# Replacement Trials on a Nanobody Against a Bacterial FeoA-like Domain

Target, ferrous iron transporter FeoA-like domain-containing protein (Bacteria): MTSLDRVEENGRARVVDIQGGWGIRGRLGQMGIHPGDLLTVRRCGALRGPILIEVHGFQVALGRGIARRILVEGVK

Starting design, a nanobody (VHH): QVQLQESGGGLVQAGGSLRLSCVASGRNFSDDAMVWFRQAPGKERKFVAAIEGGGTIYAESVKGRFTISRDNAKNTVHLQMNSLKPEDTAVYYCHSQDDRSGDIYWGKGTQVTVSS

Predicted starting complex, target first:
């Protein structure tokens, strides 16, 4: 289990949990991101900068601070 | 109150250039991820480019042609669009995400039309 900001470009991962209060969970839910969802990292910088993911066929761009709060597990 | 306002859209011939601006107000946006999306008629909104802390990412379809930048002193994000193609025609939206709270904000959009 790791945070979304550590998933490599083109990596697939399933959301396990979202760290933080109900506010952050609600805001990520508005973007289609919930525990159990499958994400694909489409674009990311090596060490910093935003992360583009795809979830449910939709593109979502996340800041790294937010991505660090999304706990994931890799999928084959 | 947080507001994002886009400007710089218009009509341009293929091969031309436009520079979009997004002025943010209501707080300091220096630590936010700032993002451009675009939406063509009848299509889903699609990612164009994003910037956070000096790092940038681009959609494959715009790499090498578009450049995102920010001016933190003016709370402004720019999208320099060169070598424009008819398929770049869309409403371009500025989007931000608060780095701490995750709050998201959208501008009202600016129309870009590229004629052949």
């Amino acid at each position: 289990m790791t945070s979304l900001d550590r998933v490599e470009e083109n990596g697939r991962a399933r959301v396990v949990d979202i760290q933080g209060g109900w506010g952050i969970r609600g805001r990520l839910g508005q973007m289609g991101i919930h525990p159990g969802d499958l994400l694909t990292v489409r674009r990311c910088g090596a060490l910093r900068g935003p992360i583009l993911i795809e979830v449910h066929g939709f593109q979502v761009a996340l800041g790294r601070g937010i991505a660090r709060r999304i706990l994931v597990e890799g999928v084959k | 109150q947080v507001q994002l306002q886009e400007s710089g859209g218009g009509l341009v011939q293929a091969g031309g250039s436009l520079r979009l601006s997004c002025v943010a107000s209501g707080r300091n946006f220096s630590d936010d991820a700032m993002v451009w999306f675009r939406q063509a008629p009848g299509k889903e909104r699609k990612f164009v480019a994003a910037i956070e802390g000096g790092g940038t990412i681009y959609a494959e379809s715009v790499k090498g042609r578009f450049t995102i930048s920010r001016d933190n002193a003016k709370n402004t994000v720019h999208l320099q669009m060169n070598s424009l193609k008819p398929e770049d025609t869309a409403v371009y939206y500025c989007h931000s995400q608060d780095d701490r709270s995750g709050d998201i904000y959208w501008g009202k959009g600016t129309q870009v039309t590229v004629s052949s």

Every structure and every outcome described here is computed by a structure prediction model; none has been measured in an assay.

## CDR2 and the CDR3 loop

Trial 1 makes the paired replacement I51N/D103E in the starting design, which serves as the first parent. In the nanobody, I51 lies in CDR2 and only grazes target P50, while D103, in CDR3, has no lasting contact with the target. The pair ranks higher than the parent, and both replacements are carried forward. N51 touches P50 as lightly as I51 did. E103 now lies against target R27 and forms a salt bridge with it, while D99 of the nanobody loses a side-chain hydrogen bond to the backbone of target G65. The attraction between opposite charges at R27 probably contributes, although the trial does not separate the two replacements.

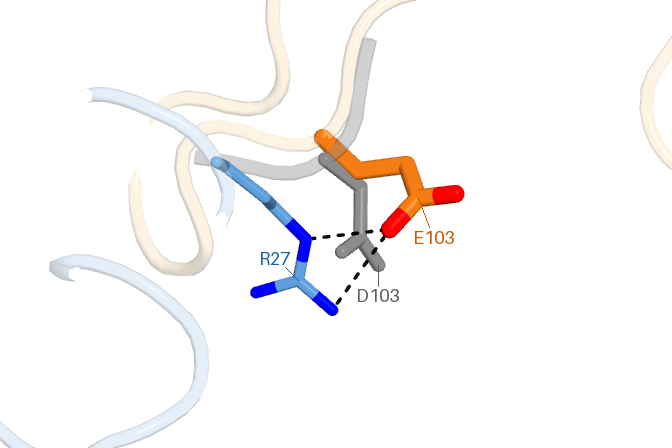
Close-up of D103E beside target R27, with the old side chain in gray, the new one in orange and the target residue in blue. Each close-up shows one of several predicted models, with close polar atoms joined by dashes; the text counts only contacts that most of the models share.

Trial 2 tests Q97D in CDR3. In the parent, Q97 packs against target L62 and I66, and its side chain hydrogen-bonds to the backbone of target G63. Predicted binding is strongly reduced, so Q97 stays. D97 keeps the hydrogen bond to G63 and the contact with I66 but loses L62. Elsewhere, E103 no longer packs against R27. A likely reason is that a negative charge sits poorly beside the hydrophobic side chains of L62 and I66.

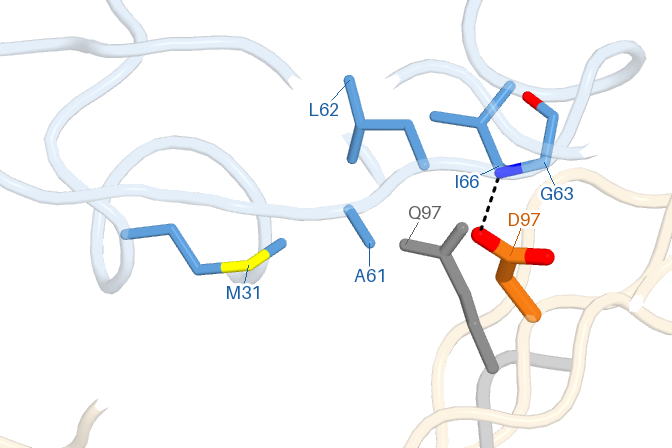
Close-up of Q97D with target residues M31, A61, L62, G63 and I66.

## CDR1, CDR2 and the end of CDR3

Trial 3 combines V35I in CDR1 with G55D in CDR2. V35 packs against target A61; G55, which has no side chain, makes only slight contact with target R48, G49 and P50. Predicted binding is essentially unchanged, and the parent is kept. I35 still rests on A61, while D55 packs against G49 and forms a salt bridge with R48. Q97 and D99 gain hydrogen bonds to the target backbone, but the backbones of F47 and Y58 lose theirs to target Q59 and R43. These gains and losses may cancel out.

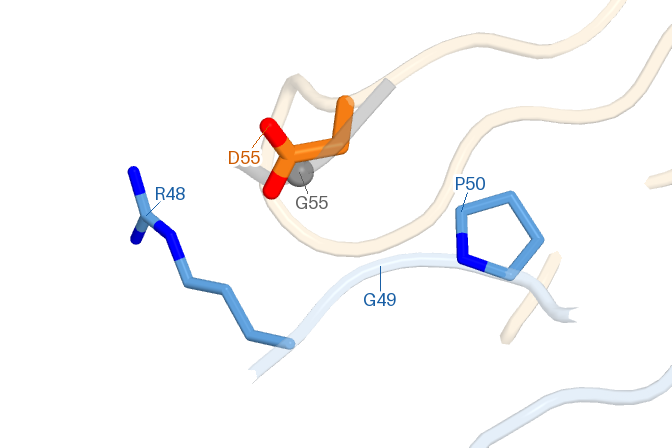
Close-up of G55D with target residues R48, G49 and P50.

Trial 4 is the single replacement I104F, near the end of CDR3. I104 has no steady contact with the target in the parent. The predicted effect is positive, and F104 joins the parent. The new side chain packs against target I24, R27, L28, M31 and I66, a largely hydrophobic group on the target's helices. The large aromatic ring probably covers this surface in a way that isoleucine does not. Because nothing else is replaced, the gain can be assigned to F104.

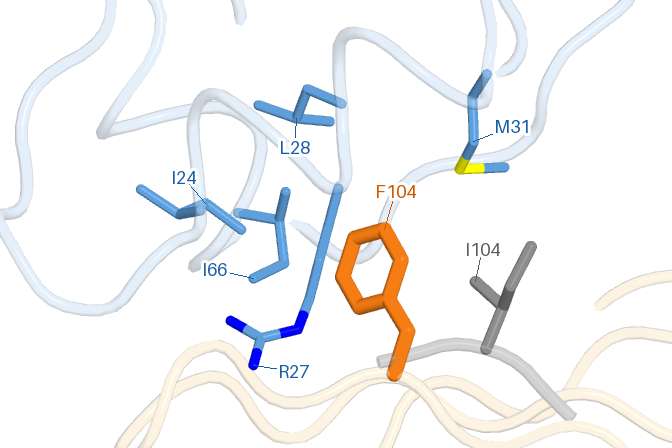
Close-up of I104F with target residues I24, R27, L28, M31 and I66.

Trial 5 pairs A33I in CDR1 with E103P in CDR3. A33 makes slight contact with target G63, and E103 holds its salt bridge with target R27. This pair ranks lower, and neither replacement is kept. I33 gains packing against target P50, A61, L62 and G63, whereas P103 is left with only a light touch on R27. Proline's rigidity may disturb the loop, but the trial cannot show which replacement is responsible.

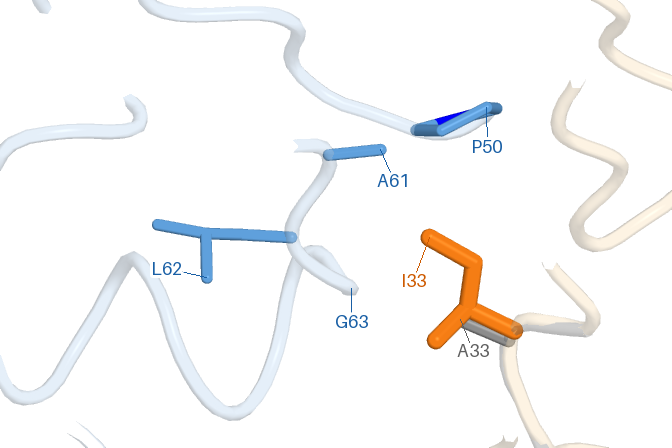
Close-up of A33I with target residues P50, A61, L62 and G63.

## The center of CDR2, CDR1 and neighboring CDR3 residues

Trial 6 makes E52Y/T56N, both in CDR2. E52 packs against target G49, P50 and G63, and its side chain hydrogen-bonds to the backbone of target R64. T56 only brushes P50. Predicted binding is reduced, and the parent stands. Y52 keeps the three packing contacts, adds R64, and hydrogen-bonds to the backbone of G65 instead; N56 behaves much like T56. The contacts alone do not explain the drop. One possibility is that the site favors the negative charge of E52, with the basic residues R48 and R64 nearby.

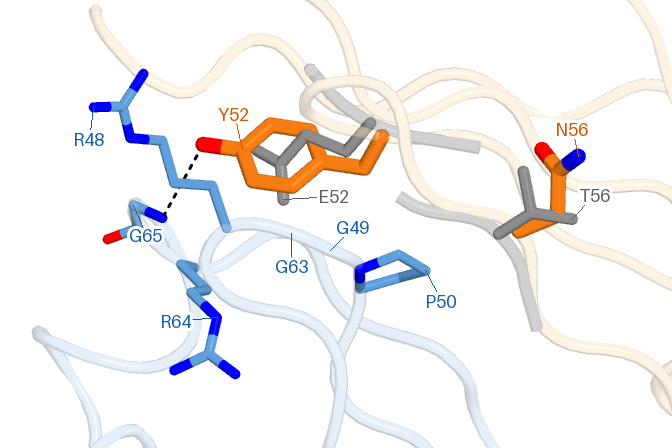
Close-up of E52Y and T56N with target residues R48, G49, P50, G63, R64 and G65.

Trial 7 joins V35F in CDR1 to R100E in CDR3. V35 packs against target A61, and R100 lies at the margin of target R69. The pair ranks far lower, so the parent remains as it was. F35 reaches target P50, A61 and L62, and the backbone of E100 hydrogen-bonds to R69. At the same time, F47 loses its packing on target Q59, and F104 loses L28. The bulk of phenylalanine at position 35 may push neighboring contacts out of place, though R100E could also contribute.

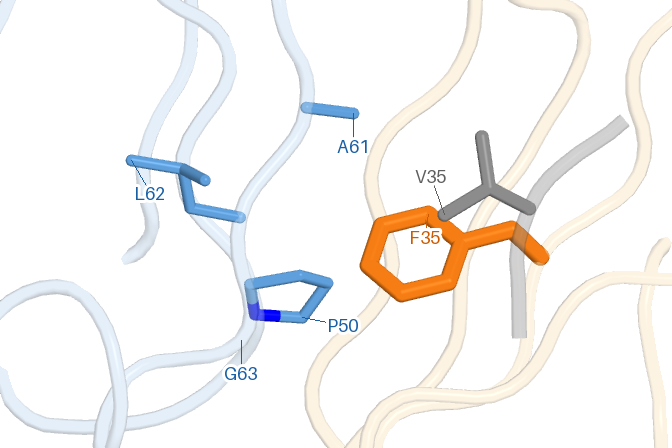
Close-up of V35F with target residues P50, A61, L62 and G63.

Trial 8 tries I57Y in CDR2 together with D98W in CDR3. I57 packs against target R43, P50, I51 and L52, while D98 has only a marginal contact with I66. The predicted effect is strongly negative, and both replacements are dropped. Y57 retains R43 alone, and W98 gains nothing over D98. E103 also loses its salt bridge with R27, and F104 loses I24. Two bulky aromatic side chains may disturb the fit, but their separate effects are unknown.

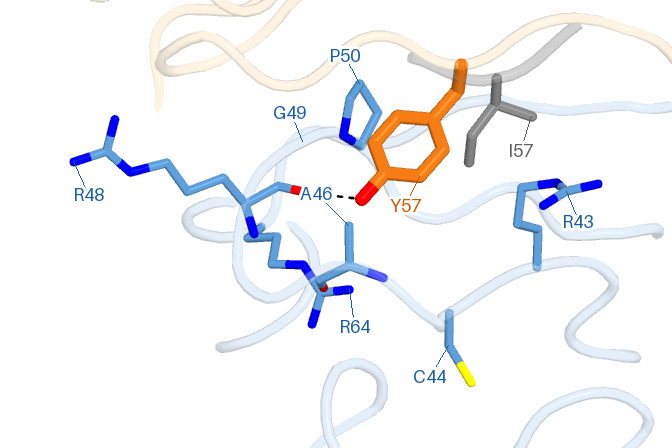
Close-up of I57Y with target residues R43, C44, A46, R48, G49, P50 and R64.

## The end of CDR3 and the CDR2 tip

Trial 9 returns to position 103 with E103D alone. E103 forms a salt bridge with target R27. Predicted binding is about the same, and E103 is retained. D103 makes the same salt bridge, which probably explains the tie: both side chains carry a negative charge, and the difference in length appears to matter little here.

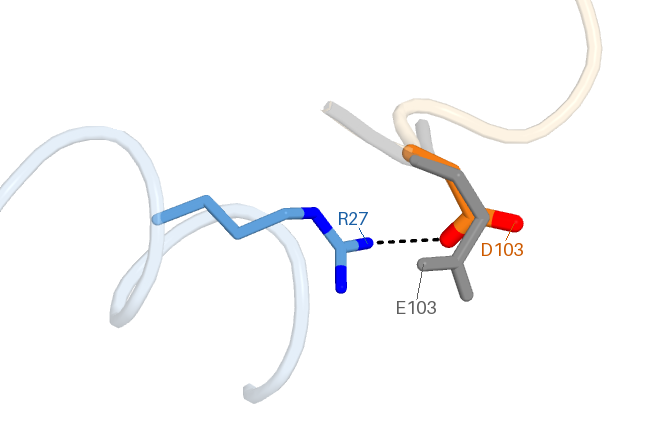
Close-up of E103D with target residue R27.

Trial 10 combines G55D in CDR2 with G102L in CDR3. G55 sits lightly against target G49 and P50, and the backbone of G102 hydrogen-bonds to target R27. The pair ranks higher, and D55 and L102 enter the parent. D55 packs against target R48 and G49. L102 keeps the backbone hydrogen bond to R27 and adds packing against G20, I24 and R69, while the backbone of D99 loses its hydrogen bond to R69. The new hydrophobic side chain at 102 is a likely contributor. G55D brought no clear change alongside V35I in trial 3, but the two replacements are not isolated here.

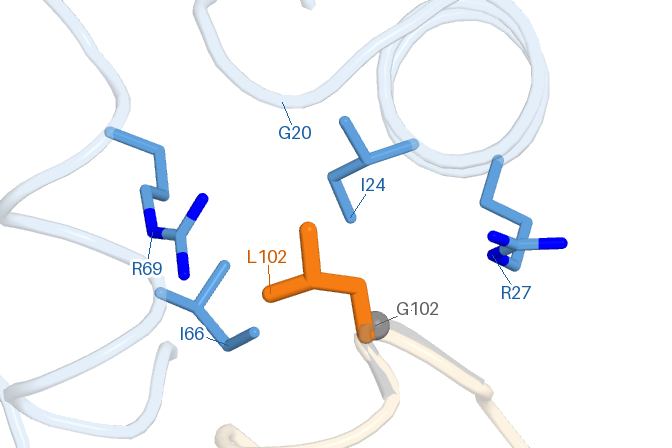
Close-up of G102L with target residues G20, I24, R27, I66 and R69.

Trial 11 tests E52Y again, now with D99S in CDR3. E52 still packs against target G49, P50 and G63 and hydrogen-bonds through its side chain to the backbone of R64; D99 packs against G65. The result ranks lower, leaving the parent in place. Y52 spreads over R48, G49, P50, G63 and R64 but forms no hydrogen bond, and S99 keeps its contact with G65. D55 loses its packing on R48. As in trial 6, removing the negative charge at position 52 may be unfavorable, although D99S could share the blame.

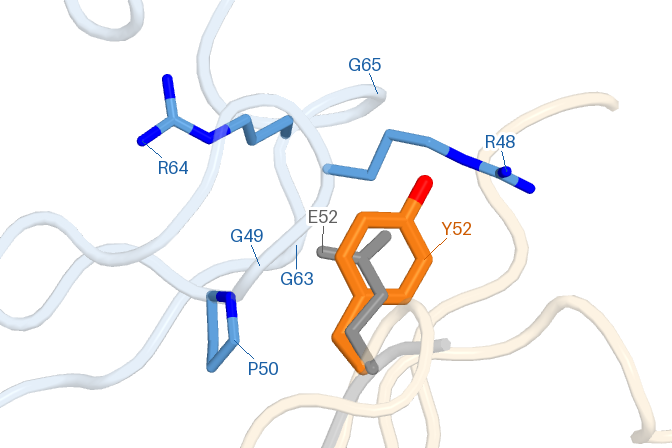
Close-up of E52Y with target residues R48, G49, P50, G63, R64 and G65.

## Q97 and its neighbor in CDR3

Trial 12 replaces Q97 with histidine, Q97H. In the current parent, the side chain of Q97 hydrogen-bonds to the backbone of target A61 and G63 and packs against L62. Predicted binding falls sharply, and Q97 is kept. H97 packs against L62 and I66 but makes neither hydrogen bond, and D55 loses its packing on R48. The lost hydrogen bonds are the probable cause, since the hydrophobic contact survives.

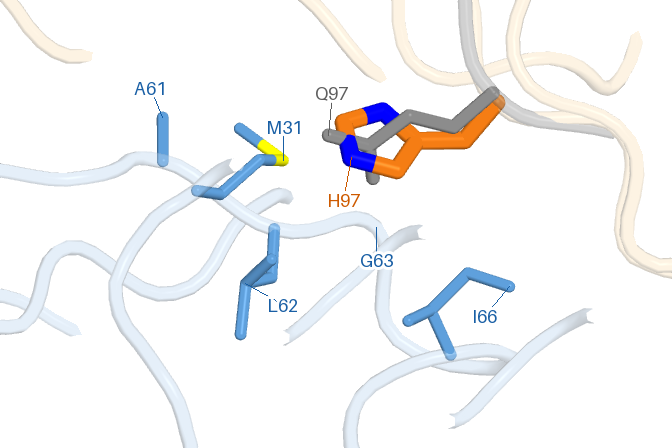
Close-up of Q97H with target residues M31, A61, L62, G63 and I66.

Trial 13 makes Q97R/D98S. Q97 has the contacts just described, and D98 lies at the edge of target I66. The pair ranks far lower and is not carried forward. Neither new side chain is placed with confidence, so no new contacts can be described. A long, positively charged residue may be hard to accommodate where Q97 fits, but D98S is not tested separately.

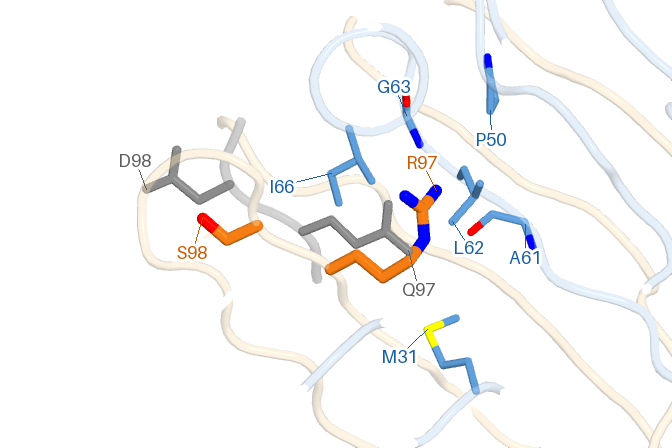
Close-up of Q97R and D98S with target residues M31, P50, A61, L62, G63 and I66.

## CDR1, CDR2 and CDR3 together

Trial 14 places threonine at two hydrophobic positions, V35T/I57T. V35 packs against target A61, and I57 against R43, P50, I51 and L52. Predicted binding is unchanged, and the parent stays. T35 barely reaches A61, and T57 keeps only P50. Meanwhile, H95 packs against target M31 and Q97 against I66, which may offset the lost contacts.

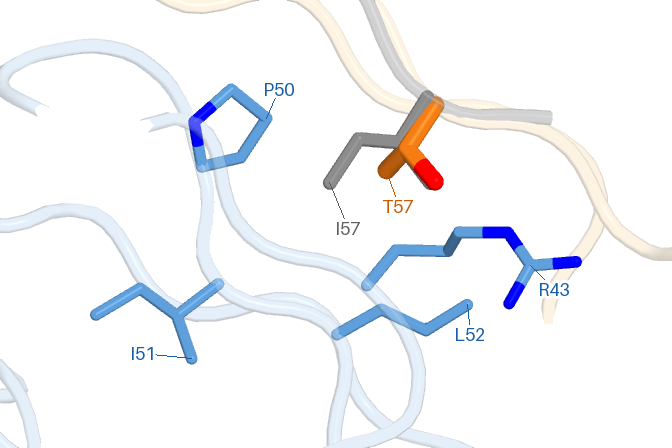
Close-up of I57T with target residues R43, P50, I51 and L52.

Trial 15 makes E52L/I57E in CDR2. E52 packs against target G49, P50 and G63 and hydrogen-bonds to the backbone of R64; I57 packs against R43, P50, I51 and L52. The pair ranks far lower, so both original residues remain. L52 contacts R48, G49, P50 and G63 but cannot form the hydrogen bond. E57 gains a salt bridge with R43 yet loses I51 and L52. The net result may reflect an acid lost where it is useful and one added beside hydrophobic residues, but the trial does not divide the effect.

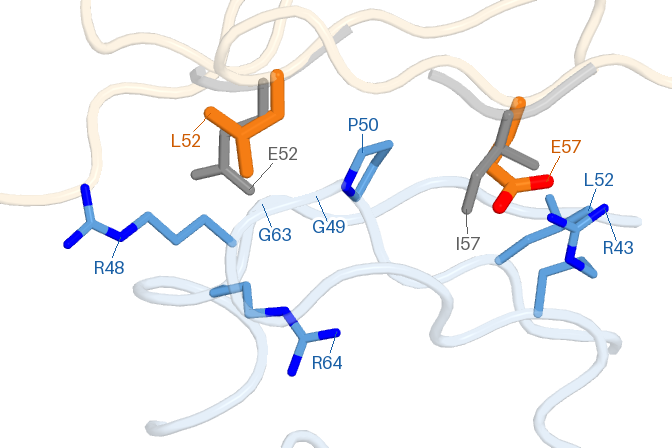
Close-up of E52L and I57E with target residues R43, R48, G49, P50, L52, G63 and R64.

Trial 16 tests D55Y/D99W. D55 packs against target R48 and G49, and D99 against G65. Predicted binding shows no clear change, and the parent is retained. Y55 and W99 touch the same target residues as their predecessors, which fits the flat result. Both sites appear to tolerate large aromatic side chains.

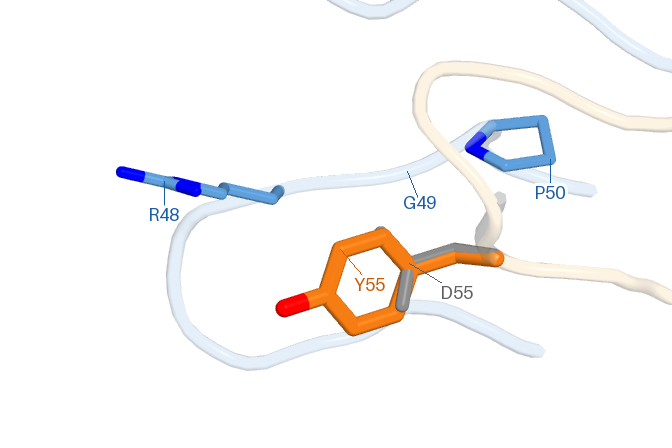
Close-up of D55Y with target residues R48, G49 and P50.

Trial 17 makes D99N/E103A in CDR3. D99 packs against target G65, and E103 forms its salt bridge with R27. The pair ranks level with the parent and is not adopted. N99 packs against G63 and G65, and its side chain hydrogen-bonds to the backbone of R64 and G65. A103 only skims R27. The new hydrogen bonds may compensate for the lost salt bridge.

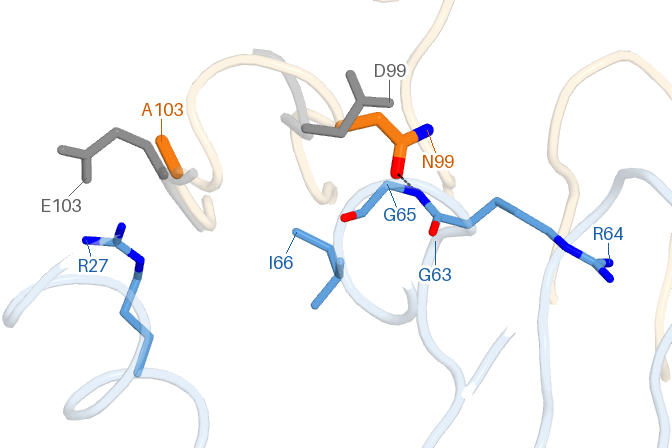
Close-up of D99N and E103A with target residues R27, G63, R64, G65 and I66.

## The assembled interface

The best design overall is the parent established in trial 10. It carries I51N, G55D, G102L, D103E and I104F, and it ranks far higher than the starting design, with a confidently predicted interface.

Final design: QVQLQESGGGLVQAGGSLRLSCVASGRNFSDDAMVWFRQAPGKERKFVAANEGGDTIYAESVKGRFTISRDNAKNTVHLQMNSLKPEDTAVYYCHSQDDRSLEFYWGKGTQVTVSS

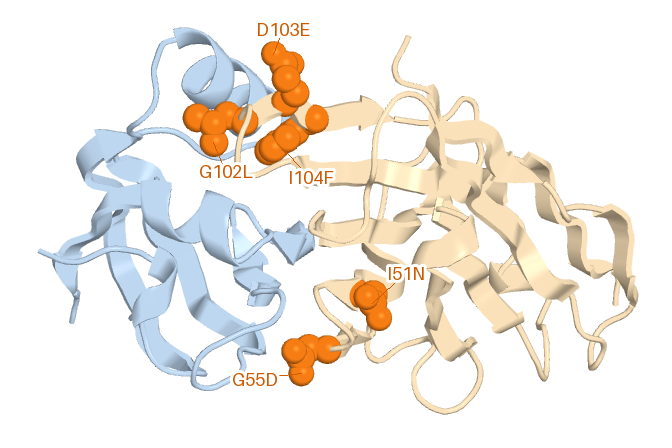
The whole final complex, with the target in pale blue, the binder in pale orange and the side chains that differ from the start shown as orange spheres.

## What this target wants from a binder

The predictions favor a hydrophobic end to CDR3. F104 has the clearest support, as a single replacement that covers target I24, L28, M31 and I66. L102 extends this packing to G20, I24 and R69, though it arrives together with D55.

Q97 is the least replaceable position tested. It calls for an uncharged polar side chain that can hydrogen-bond to the target backbone while resting against L62. Aspartate and histidine each fare much worse alone, and arginine does so alongside D98S.

At position 52, the predictions favor glutamate. Tyrosine ranks lower in two different pairs, and leucine far lower in a third, so the trend is consistent even though no trial isolates it. Position 57 accepts isoleucine, and threonine is tolerated alongside V35T; tyrosine and glutamate are best avoided, with the caution that each was tested in a pair. Position 35 suits a small or medium side chain: isoleucine and threonine appear in neutral pairs, phenylalanine in a much poorer one.

An acid at 103 can pair with target R27, and aspartate serves as well as glutamate. The salt bridge seems helpful rather than essential, since alanine is tolerated alongside D99N. Positions 55 and 99 are permissive in the combinations tried.

The framework contacts, including F47 on target L52, Q59 and A61 and the salt bridge from E60 to R43, are present throughout the design's predicted interface but were never replaced, so their importance remains untested.